Side-chain replacements in a nanobody against a bacterial DUF433 domain-containing protein

The nanobody covered a mostly helical surface of its target, a bacterial DUF433 domain-containing protein. Alanines, other nonpolar residues and a tyrosine made up much of this surface, alongside several glutamates and the N-terminal loop. All structures and effects on binding were computed with a predictive model, and none was measured.

Target sequence: MQNLTRITRNPEVMGGKPCIRGMRVTVGTIVGLMASGHSANDILKAYPYLEEADIYEALAYAAWRAEEIEVLLIRA

Starting nanobody sequence: QLQLVESGGGLVQAGGSLRLSCTASGSASAMGWFRQGPGKEREFVAVIDVSTGRTYYVDSVKGRFTISRDNAKNTLYLQMNSLKSEDTAVYYCAAFLMGRRFSVYWGKGTRVTVSS

This is the structural model for those sequences.
Amino acid sequence: MQNLTRITRNPEVMGGKPCIRGMRVTVGTIVGLMASGHSANDILKAYPYLEEADIYEALAYAAWRAEEIEVLLIRA
Amino acid sequence: QLQLVESGGGLVQAGGSLRLSCTASGSASAMGWFRQGPGKEREFVAVIDVSTGRTYYVDSVKGRFTISRDNAKNTLYLQMNSLKSEDTAVYYCAAFLMGRRFSVYWGKGTRVTVSS
Repeated sequence: MQNLTRITRNPEVMGGKPCIRGMRVTVGTIVGLMASGHSANDILKAYPYLEEADIYEALAYAAWRAEEIEVLLIRA
Repeated sequence: QLQLVESGGGLVQAGGSLRLSCTASGSASAMGWFRQGPGKEREFVAVIDVSTGRTYYVDSVKGRFTISRDNAKNTLYLQMNSLKSEDTAVYYCAAFLMGRRFSVYWGKGTRVTVSS
């Protein structure tokens, strides 16, 4: 989804997985933390290099992928 | 299964306003609006965190669109002002459930057409 400017895909970073602003933090990591019961505020406190917009763009990206491809929870 | 029903779409002149509604059959962690224009992929518009009320918008709608929610009615709103022809799309409500699993539920969509 091209209007999500914080979501990056670079073959040299995490094997091309969707990541946050070129960092080695994947969309799957963000979604997995939230699915494990962490609020956005909890995540921002624990990971100060993340911004609130990163979390919501990650959720939007995951939702867009679910429309085209079955959603998979990446974290166990 | 969570169900979402959108309403409020229609034909409106450029520069005009329109308010979309989405009624949810149950609770969600976050809710949002996406849209799909003619010949385009579905794209993000706005999201609201249900517990905190915090919002996030795509740059192209900032200052023109306002997402809000009536907790008592489980109803999500999108107030669209200063509408442009590029806002023409089918608008979809989405609900994000973040319990033991991440799940996304979609409405059927409501059509918005902005004429010049």

Residues were numbered sequentially along each chain, without an antibody numbering scheme. All replacements were in the binder, and each variant was made from, and compared with, the best design so far.

1. D49E+F102L altered binder Asp49, which lay against target Tyr56 and hydrogen-bonded to it, and binder Phe102, which rested on target Val31, Leu59 and Ala62. The variant scored below the starting design. Its placement was too uncertain to assign contacts, and the effects of the longer acid and the smaller nonpolar side chain could not be separated.

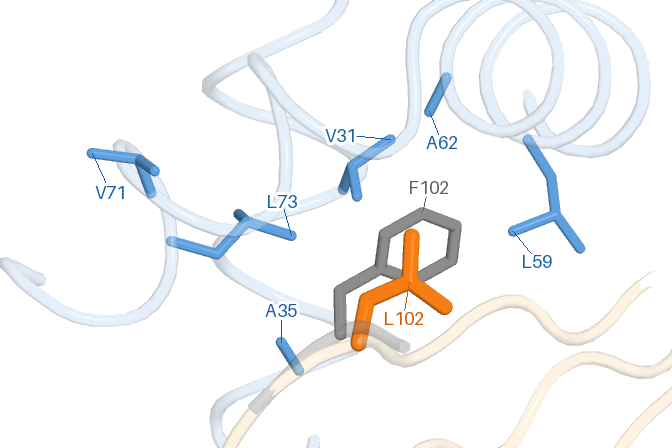
F102L, with the old side chain in gray, the new one in orange and target residues, including Val31, Leu59 and Ala62, in blue. These views use one predicted model apiece and draw its polar contacts as dashes; the text goes by what most predictions agree on, which may be fewer bonds.

2. D49Y+G99S replaced the same aspartate and binder Gly99, which grazed the target from Met34 to Gly37. The pair was predicted to be strongly deleterious, and no reliable binding mode emerged. A bulky ring may not have fitted where the short carboxylate met target Tyr56, although the serine could also have contributed.

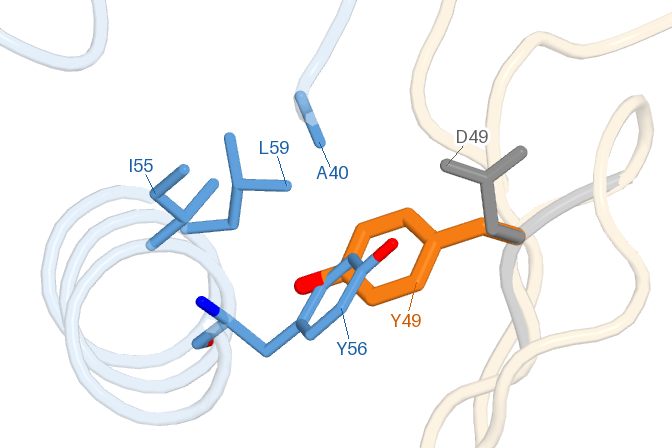
D49Y laid onto the earlier pose, near target Ala40, Ile55, Tyr56 and Leu59.

3. F102L+V104Y removed the ring lying on target Val31, Leu59 and Ala62 and enlarged binder Val104, which touched target Ala63. The result scored far below the starting design and could not be placed reliably. Leucine may have underfilled one site, or tyrosine crowded the other.

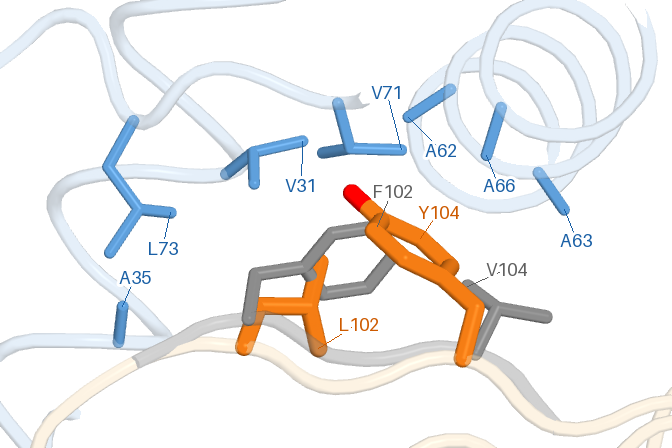
F102L+V104Y laid onto the earlier pose, near target Val31, Ala62, Ala63 and Ala66.

4. D49V changed only the binder's hydrogen-bond partner for target Tyr56. This replacement was predicted to be strongly deleterious, leaving the complex poorly defined. Valine is close to aspartate in size but cannot accept a side-chain hydrogen bond, which suggested that the polar interaction mattered.

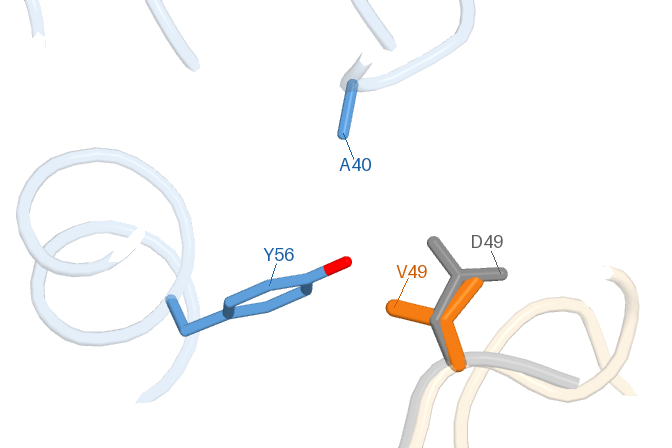
D49V laid onto the earlier pose, beside target Ala40 and Tyr56.

5. M98V+R100V shortened binder Met98, which contacted target Met34 and Leu59, and binder Arg100, which brushed target Ala35 and Leu73. The variant scored below the starting design. Val98 met target Met34 and Ala35, Val100 had no stable partner, and binder Trp106 gained contact with target Glu67. Valine at position 98 was probably too short to reach target Leu59, one possible source of the decline.

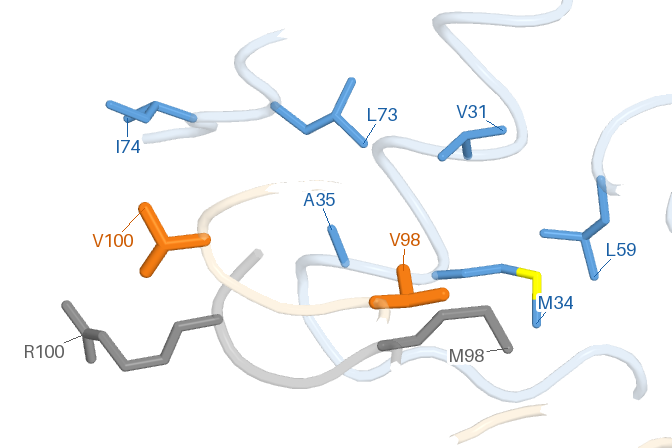
M98V+R100V with target Met34, Ala35, Leu59 and Leu73.

6. Y56F removed the hydroxyl from binder Tyr56, which lay against target Ala53, Tyr56 and Glu57 and hydrogen-bonded to that glutamate. The variant scored far below the starting design, with no dependable placement. Because the ring was retained, loss of the bond to Glu57 was the likeliest cause.

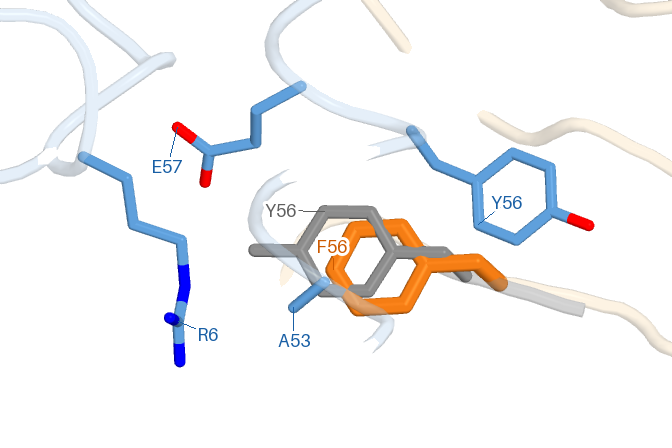
Binder Y56F with target Arg6, Ala53, Tyr56 and Glu57.

7. V47Y+G99R enlarged binder Val47, which touched target Tyr56, and binder Gly99, which skimmed target Met34 to Gly37. The combination was predicted to be deleterious. Tyr47 reached target Tyr56 and Leu59, Arg99 grazed target Ala35, and binder Arg100 formed a backbone-to-backbone hydrogen bond with that alanine. However, binder Asp49 lost both its bond and its packing with target Tyr56, perhaps displaced by the new ring.

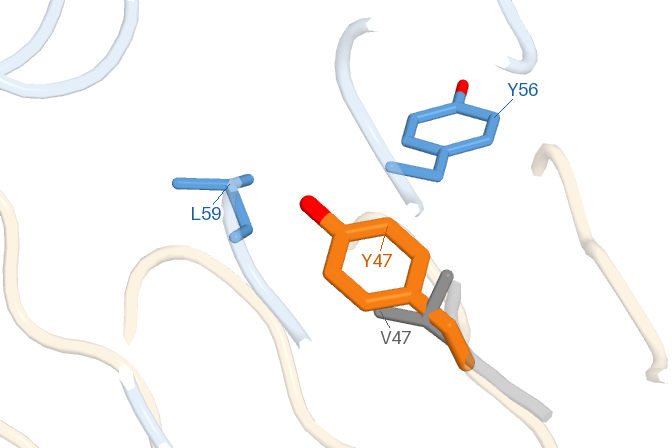
V47Y beside target Tyr56 and Leu59.

8. F96Y added a hydroxyl to binder Phe96, whose ring covered target Leu59 and Ala63. This variant scored above the starting design and became the best design so far. Tyr96 touched the same residues, so the contacts did not explain the gain.

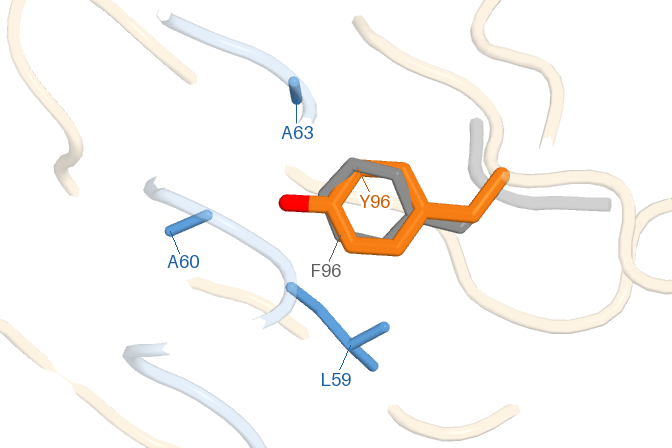
F96Y with target Leu59, Ala60 and Ala63.

9. R54K+Y96F restored phenylalanine over target Leu59 and Ala63 and replaced binder Arg54, which formed a close-packed salt bridge with target Glu52 and, in this design, a hydrogen bond to target Asn41. The pair scored far below the best design so far. Lys54 kept the interactions with Glu52 but not Asn41, while the contacts at position 96 were unchanged. Undoing the previous gain probably contributed, as may lysine's more limited hydrogen bonding.

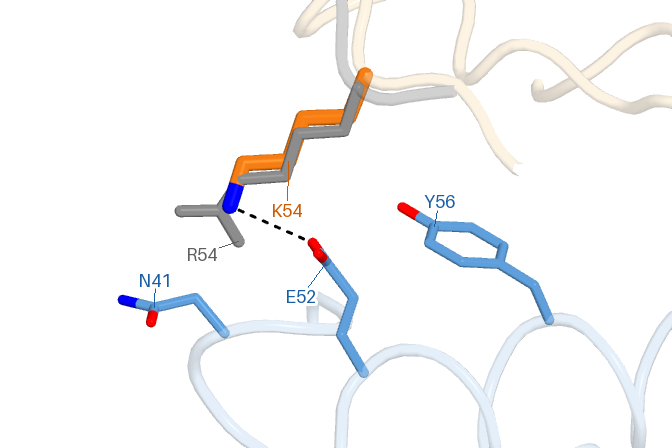
R54K with target Asn41, Glu52 and Tyr56.

10. T52D+M98I changed binder Thr52, in marginal contact with target Tyr56, and binder Met98, on target Met34 and Leu59. Together they were predicted to be beneficial, and both were carried forward. Asp52 remained peripheral, Ile98 kept the methionine's partners and added target Ala35, and binder Arg54 gained packing against target Tyr56. Branched isoleucine may have filled the nonpolar patch more fully, but its effect was not isolated.

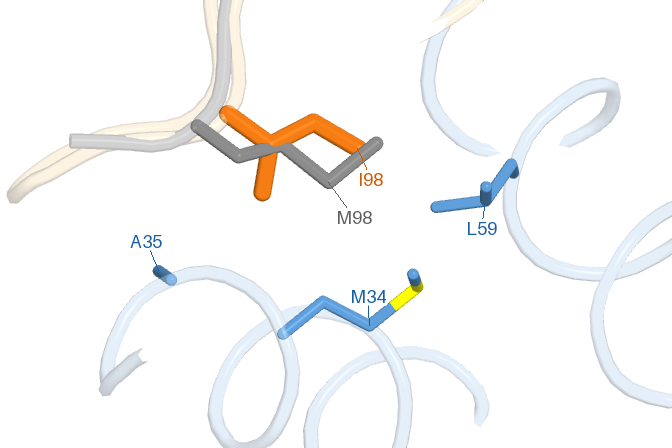
M98I with target Met34, Ala35 and Leu59.

11. I98L+F102V altered binder Ile98, on target Met34, Ala35 and Leu59, and binder Phe102, then on target Val31, Leu59, Ala62 and Ala63. The variant scored far below the best design so far. Leu98 retained target Met34 and Ala35, and Val102 touched target Val31 and Val71. Both had left Leu59, a loss that apparently outweighed a new contact between binder Phe34 and target Ala63 and a hydrogen bond from binder Tyr96 to the backbone of target Leu59.

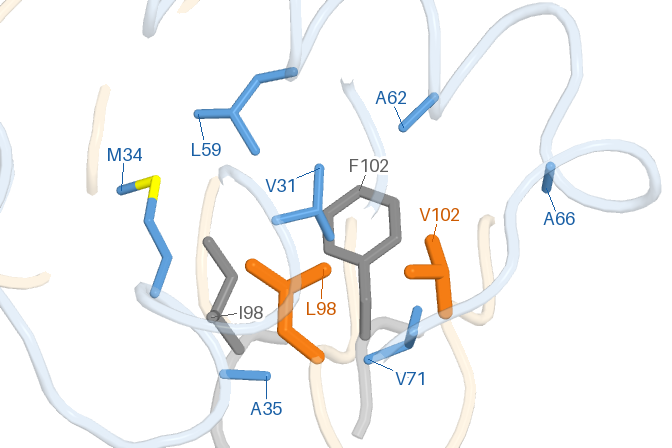
I98L+F102V with target Val31, Met34, Ala35, Leu59 and Val71.

12. D49E+Y56F changed the binder's hydrogen-bond partners for target Tyr56 and Glu57, respectively. The predicted effect was strongly deleterious, and the nanobody adopted a different pose. Glu49 still bonded to target Tyr56, but binder Phe56 lay against target Glu52 instead of its former partners. The shift was consistent with the missing hydroxyl having helped to position the binder.

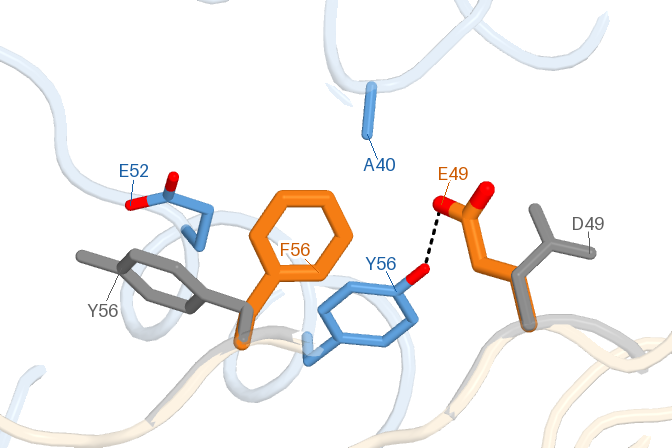
D49E+Y56F, with the old binder laid onto the new pose, near target Ala40, Glu52 and Tyr56.

13. Y56K+F102M replaced binder Tyr56, on target Ala53, Tyr56 and Glu57, and binder Phe102, on the patch around target Leu59. Scoring far below the best design so far, the variant had no trustworthy placement. Flexible chains probably substituted poorly for flat rings at one or both sites.

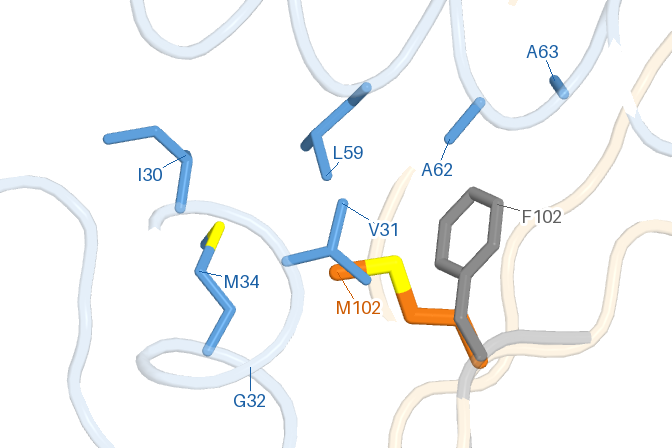
F102M laid onto the earlier pose, near target Val31, Leu59, Ala62 and Ala63.

14. A30I+G99D changed binder Ala30, which had no consistent target contact, and binder Gly99, which lightly touched target Ala35 and Ser36. The variant scored above the best design so far and took its place. Ile30 reached target Tyr56, Asp99 only brushed target Ala35, and the backbones of binder Arg100 and target Ala35 formed a hydrogen bond. The added nonpolar contact, the backbone bond or both could have produced the gain.

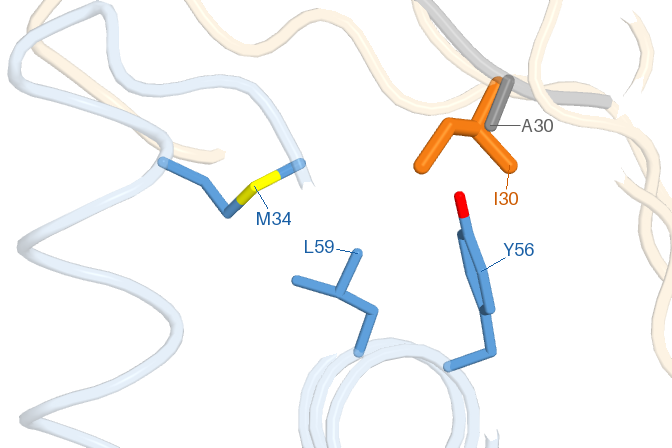
A30I with target Met34, Tyr56 and Leu59.

15. R54N+Y56W replaced binder Arg54, which touched target Tyr56 and paired with target Glu52, and binder Tyr56, the partner of target Glu57. These replacements were predicted to be strongly deleterious. Asn54 hydrogen-bonded to target Glu52 and Tyr56, and Trp56 preserved the packing on target Ala53, Tyr56 and Glu57. These contacts seemingly did not make up for the lost salt bridge and the lost bond to Glu57.

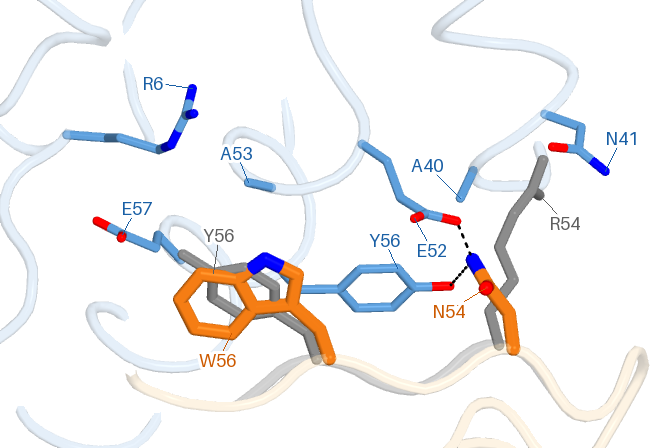
R54N+Y56W with target Glu52, Ala53, Tyr56 and Glu57.

16. D49E lengthened binder Asp49, still bonded to target Tyr56, by one methylene group. The variant scored far below the best design so far. Glu49 lost the hydrogen bond and only skimmed target Met34, Ser39, Ala40 and Tyr56, while binder Arg54 no longer lay against that tyrosine. With charge conserved, side-chain length appeared to be the problem.

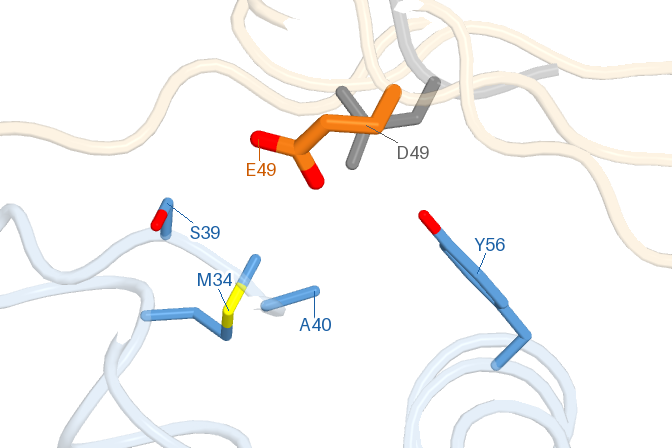
D49E with target Met34, Ser39, Ala40 and Tyr56.

Variant 14, carrying A30I+T52D+F96Y+M98I+G99D, was the best overall. It scored far above the starting design, and its interface was predicted with confidence.

Final nanobody sequence: QLQLVESGGGLVQAGGSLRLSCTASGSASIMGWFRQGPGKEREFVAVIDVSDGRTYYVDSVKGRFTISRDNAKNTLYLQMNSLKSEDTAVYYCAAYLIDRRFSVYWGKGTRVTVSS

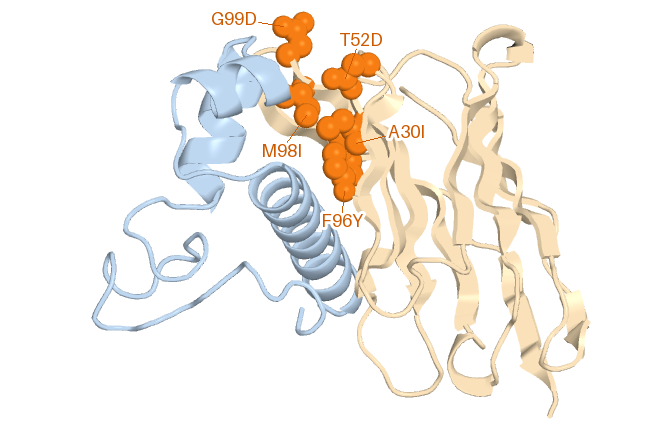
The final complex, with the target in pale blue, the binder in pale orange and side chains that differ from the start as orange spheres.

The predictions favored precisely matched polar groups on the binder: a short aspartate at position 49 for target Tyr56, tyrosine at 56 for target Glu57 and, less directly tested, arginine at 54 for target Glu52. Binder Ile30 and Val47 added nonpolar contact with the target tyrosine. Around target Leu59 and Ala63, the favored binder residues were aromatic Tyr96 and Phe102 and branched Ile98 and Val104. Binder Phe34, Phe44 and Val58 covered the N-terminal loop but were never varied.

The clearest changes to avoid were lengthening binder Asp49, making it nonpolar, and removing the hydroxyl of binder Tyr56. Paired replacements also argued against a bulky ring at binder position 47, smaller side chains at 102, and residues at 98 that failed to reach target Leu59.